Interviewer: How does a binder hold a surface that mixes small nonpolar side chains, a tryptophan and acidic groups? That is the problem posed by this ABM domain-containing protein from Catenulispora.

The target is: MSILSHARFTASEGQTESFERIIAELAARAIAEPGTLMYRFFRGTPGTYAVIEQYADAEAAQAHQAANADLLAQIDGCTKEVSITLHGPVGPEIREWAQQAPNVTLFEEPI

The starting minibinder is: GEEEEEEEEAARKLALRDAFVDRVMRRDDEAGEEEDISASTLFREAREDGLSAVAELGVVIALLEEQRRRRRARRAAR

Designer: It meets the site with three helices and a loop. Every complex here is a computed model, and every outcome a prediction rather than a measurement. Each candidate is compared with the running best, initially this design.

Interviewer: Quick check on F43K: gain, loss, or wash?

Designer: A large predicted loss. Phe43, in the binder's second helix, rests against the target's Glu93, Glu96 and Trp97. With lysine, no reliable bound arrangement emerges, suggesting that a charge complementary to the glutamates cannot replace the ring's packing.

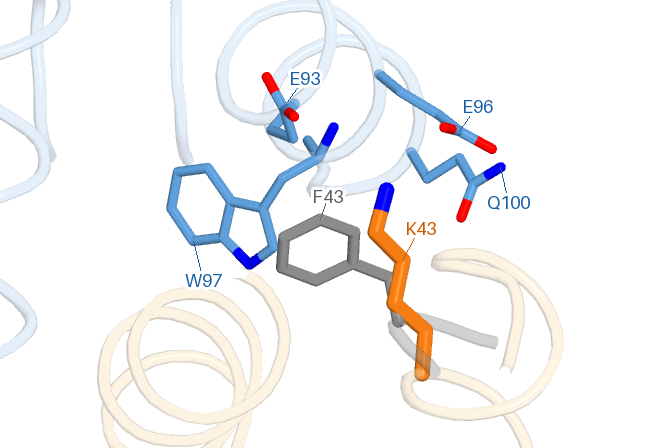
F43K, with the old side chain gray, the new one orange, and target Glu93, Glu96 and Trp97 blue. Only one of the repeated predictions is pictured each time, with dashes for its possible hydrogen bonds; the text counts only contacts that most of the models share.

Interviewer: Is A53I predicted to be the better binder?

Designer: No, worse. In the third helix, isoleucine keeps alanine's backbone hydrogen bond to target Trp97 but trades packing there for target Val82, Ala101 and Asn103. Its branched bulk may fit awkwardly.

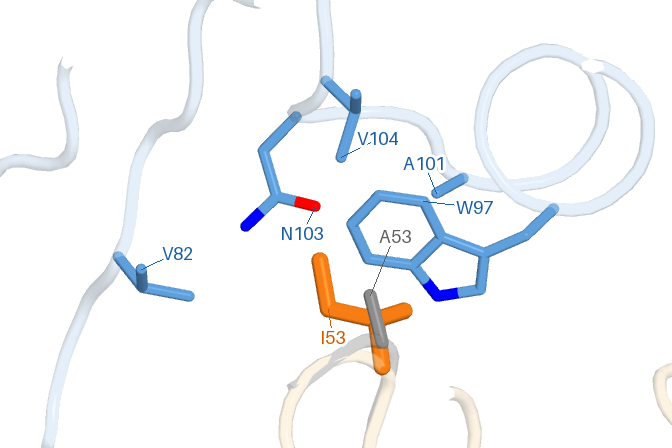
A53I beside target Val82, Trp97, Ala101 and Asn103.

Interviewer: Does K13H strengthen the binder's hold?

Designer: No, predicted binding weakens. Lys13, in the first helix, hydrogen-bonds to the target backbone at Asp76 and Thr79. Histidine bonds to Asp76 but loses Thr79, perhaps for lack of reach.

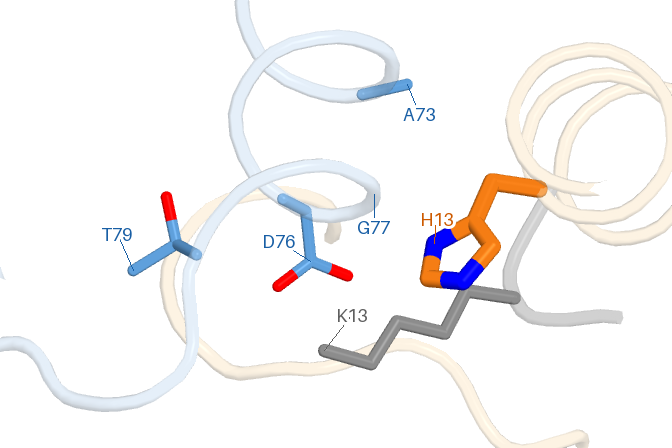
K13H beside target Asp76, Gly77 and Thr79.

Interviewer: Should I expect R17L/V54T to leave binding intact?

Designer: Yes, intact in the prediction. Binder position 17 only grazes target Ala73 either way. Polar threonine loosens Val54's packing against target Asp76 and Val82, while binder Arg47 gains contact with target Gln100, possibly compensating. Neither change is kept.

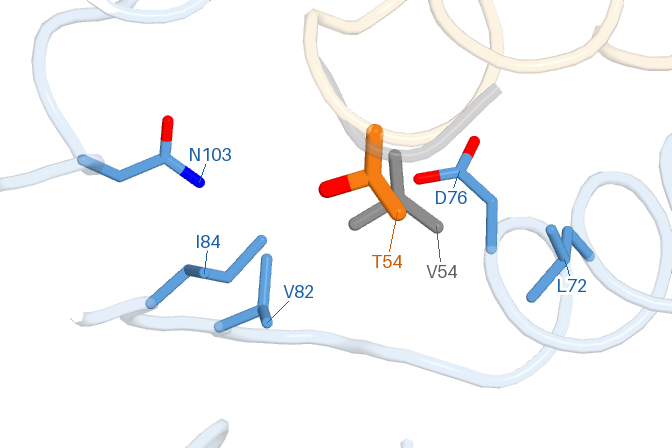
V54T beside target Leu72, Asp76 and Val82.

Interviewer: K13Y/I61M: gain, loss, or wash?

Designer: A predicted loss. Tyrosine gives up lysine's bonds to the target backbone. In the third helix, methionine keeps isoleucine's contacts with target Gln62 and Ala66 but exchanges Glu93 for Gln65. This pair alone cannot apportion blame.

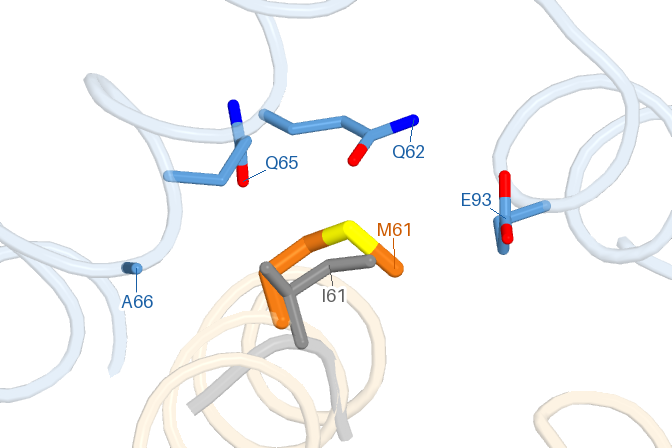
I61M beside target Gln62, Gln65, Ala66 and Glu93.

Interviewer: Is R47L/E65Q the better binder?

Designer: No, it is predicted to be far worse, with no dependable placement on the target. Binder Arg47 only brushes target Gln100 beforehand, as Glu65 does target Ala66, so these contacts don't explain the drop.

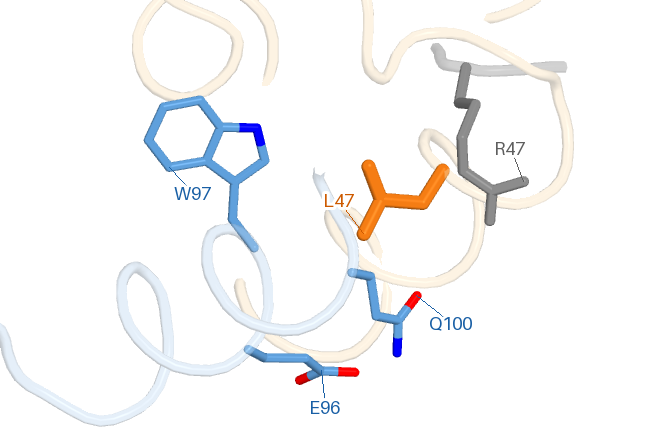
R47L beside target Glu96, Trp97 and Gln100.

Interviewer: Does E56D/E65F tighten the grip?

Designer: No, modelled binding stays roughly level. In the third helix, Asp56 replaces packing against target Trp97 with a hydrogen bond, and Phe65 settles against target Gln62 and Ala66. Binder Phe43 and Ile61 lose target Glu93, which may offset any benefit.

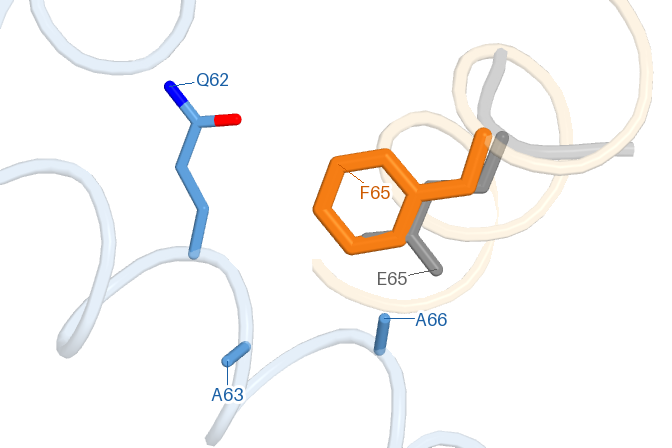
E65F beside target Gln62, Ala63 and Ala66.

Interviewer: Should I expect K13Y alone to alter binding?

Designer: Yes, for the worse, by prediction. Tyrosine lies against target Gly77 without lysine's bonds to the Asp76 and Thr79 backbone. Backbone carbonyls probably suit a flexible, positive donor better than a ring.

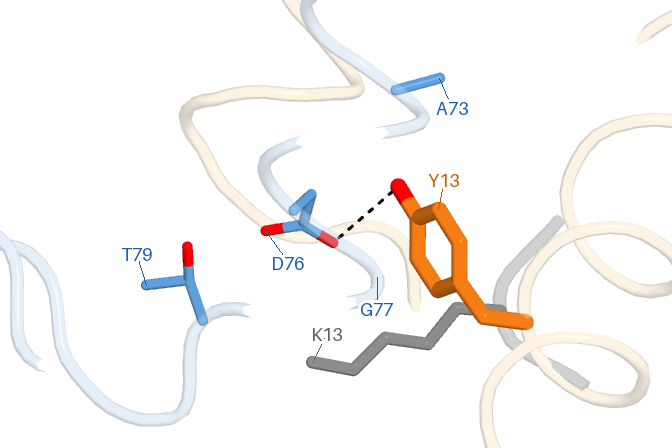
K13Y beside target Asp76, Gly77 and Thr79.

Interviewer: Is R17Q a gain, a loss, or a wash?

Designer: A predicted loss. This first-helix arginine skims target Ala69, Asp70 and Ala73; glutamine skims only the alanines. Binder Lys13 and Val54 also lose interactions with target Asp76, so the cost may be indirect.

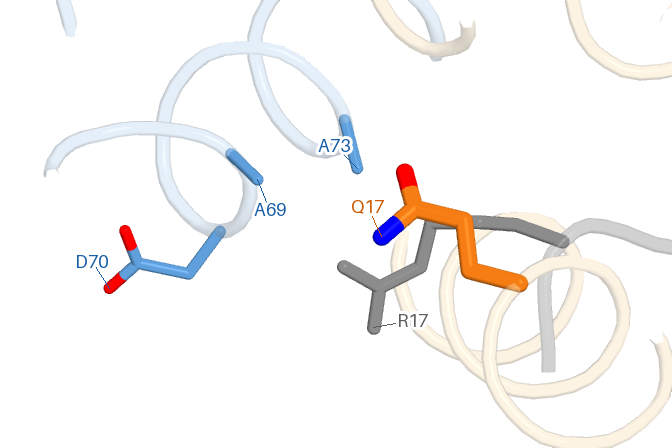
R17Q beside target Ala69, Asp70 and Ala73.

Interviewer: Is the E6G/A53P candidate predicted to bind better?

Designer: Yes, and it becomes the running best. Glycine sheds the first helix's Glu6 packing against target Ser12 and Gln15. Pro53 keeps alanine's interactions with target Trp97 and adds Ala101. Binder Glu3 and Arg47 gain hydrogen bonds to target Gln15 and Gln100, respectively. Proline may steady the start of the third helix, but neither change can be credited alone.

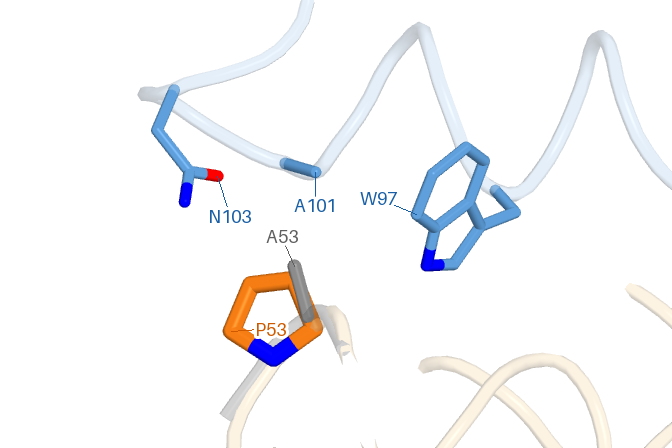
A53P beside target Trp97, Ala101 and Asn103.

Interviewer: Does adding E2N/E65I strengthen the hold?

Designer: No, predicted binding is about the same. Asn2 removes a like-charge encounter with target Glu13, but also the packing there. Ile65, like glutamate, hardly reaches target Ala66. Neither is carried forward.

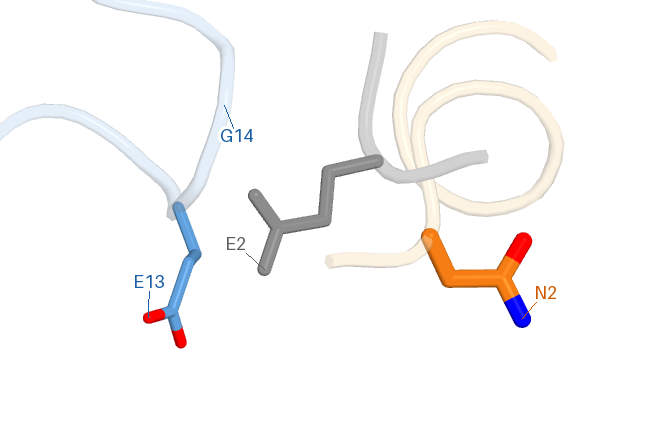
E2N beside target Glu13 and Gly14.

Interviewer: Should I expect L57N to preserve binding or change it?

Designer: Expect a large change for the worse. Leu57, in the third helix, nestles against target Gln65 and Trp97. Asparagine yields no trustworthy complex, plausibly because a small polar amide covers the tryptophan poorly.

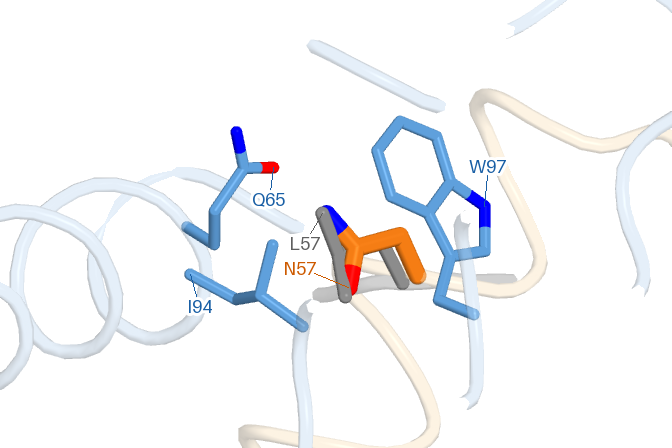
L57N beside target Gln65, Ile94 and Trp97.

Interviewer: Gain, loss, or wash for E7P/K13E?

Designer: A large predicted loss. Binder Glu13 loses lysine's bond to the target backbone and puts negative charge beside target Asp76. Position 7 stays marginal near target Gln15, but proline could distort the first helix, so both may contribute.

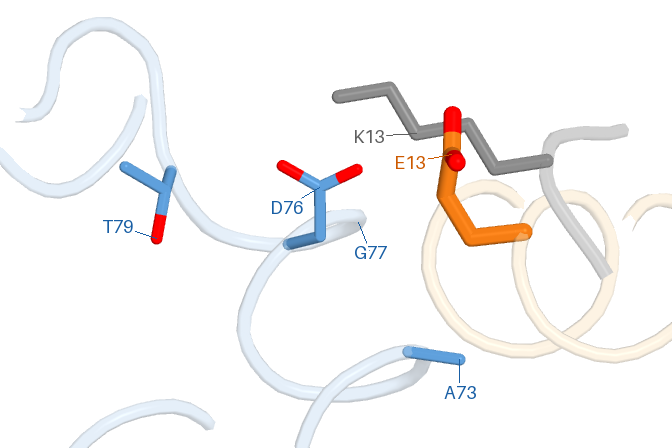
K13E beside target Ala73, Asp76 and Thr79.

Interviewer: Does F43Q/S52A come out as the better binder?

Designer: No, far worse in the prediction. Gln43 keeps target Trp97 but loses Glu93 and Glu96. In the loop, alanine lacks the hydroxyl that lets Ser52 bond to target Asp76. Either loss could matter.

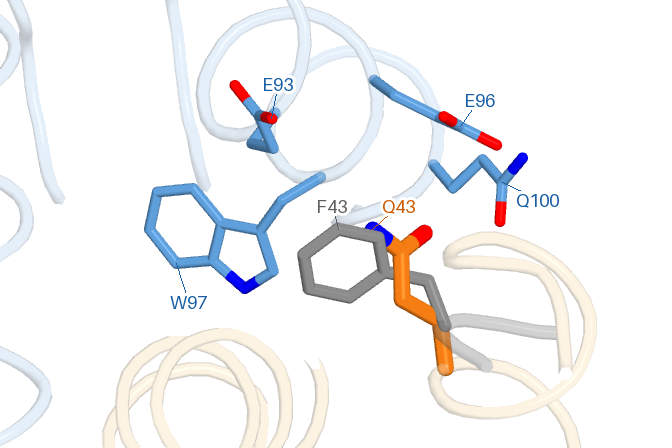
F43Q beside target Glu93, Glu96 and Trp97.

Interviewer: Does S52H strengthen binding?

Designer: No, computed binding weakens. Histidine still hydrogen-bonds to target Asp76 and adds packing there, but binder Pro53 stops packing against target Trp97. The larger ring may displace its neighbor.

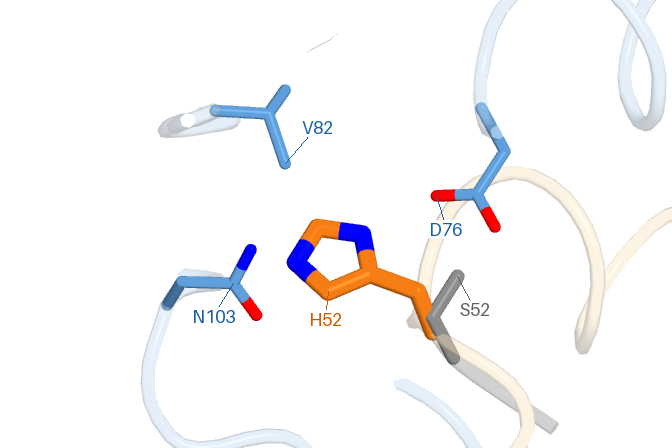
S52H beside target Asp76, Val82 and Asn103.

Interviewer: Should I expect G58A to leave binding as it is?

Designer: No, expect a large improvement, making this the running best. Gly58, in the third helix, only lightly contacts target Gln65, Ala66 and Ala69. Alanine packs against Ala69 and Leu72 and makes a backbone hydrogen bond to Gln65. Its methyl probably fills a small nonpolar gap and may stabilize the helix.

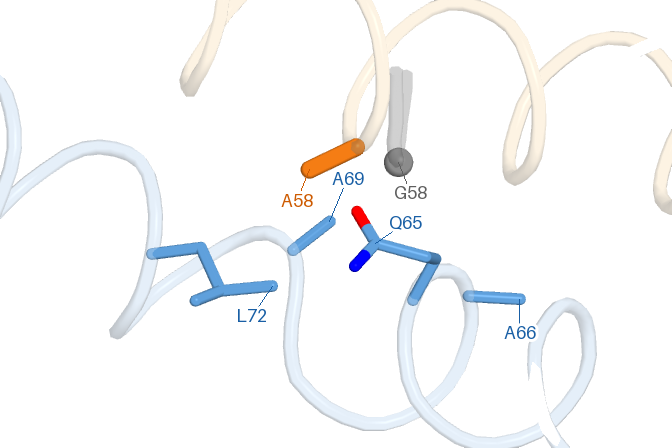
G58A beside target Gln65, Ala66, Ala69 and Leu72.

Interviewer: Quick check on K13R/E65A: gain, loss, or wash?

Designer: A predicted wash, so neither is kept. Arginine, also long and positive, reproduces lysine's bonds to the target backbone at Asp76 and Thr79 and its contact with Gly77. Position 65 still just grazes target Ala66.

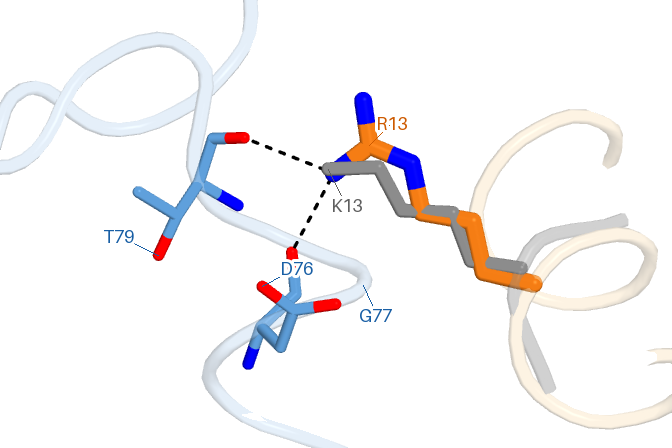
K13R beside target Asp76, Gly77 and Thr79.

Interviewer: Is E30A/E56Q predicted to be better?

Designer: No, comparable. Position 30, in the first helix, has no lasting target contact either way. Gln56 eases away from target Trp97, suggesting that glutamate's packing there is dispensable.

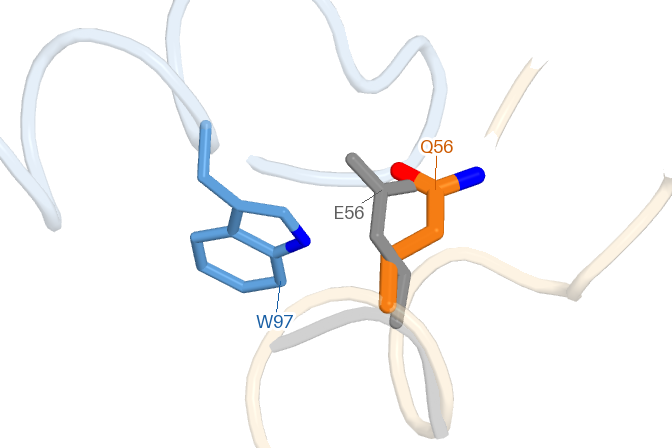
E56Q beside target Trp97.

Interviewer: Which design is best overall?

Designer: The one carrying E6G/A53P/G58A, predicted to bind far better than the start, with a confidently modelled interface.

Its sequence is: GEEEEGEEEAARKLALRDAFVDRVMRRDDEAGEEEDISASTLFREAREDGLSPVAELAVVIALLEEQRRRRRARRAAR

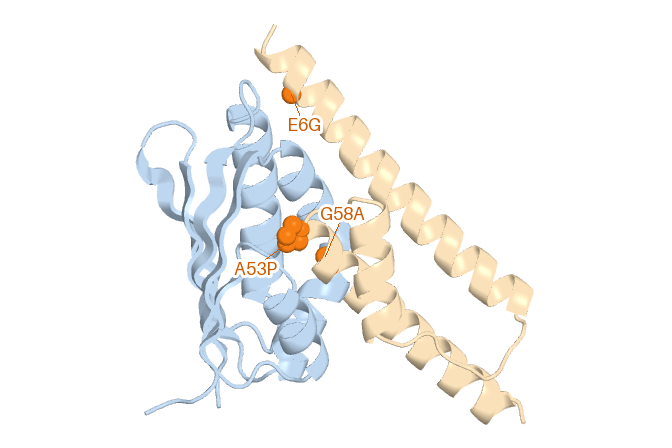
The final complex, with the target pale blue, the binder pale orange, and side chains differing from the start as orange spheres.

Interviewer: So what does this target want from a binder?

Designer: The predictions favor nonpolar cover for target Trp97, from an aromatic Phe43 and an aliphatic Leu57, and alanine's methyl at binder position 58 against target Ala69 and Leu72. Around target Asp76, they favor a long positive donor, lysine or arginine, at binder position 13 and a small hydroxyl at 52. Arg17 fares better than glutamine, and Pro53 is favored together with Gly6.

They argue against polar replacements at binder positions 43 and 57, rings or negative charge at 13, histidine at 52 and isoleucine at 53. Positions 2, 30, 56 and 65 look more permissive, though that evidence comes only from paired changes, and R47L/E65Q is a pair to avoid.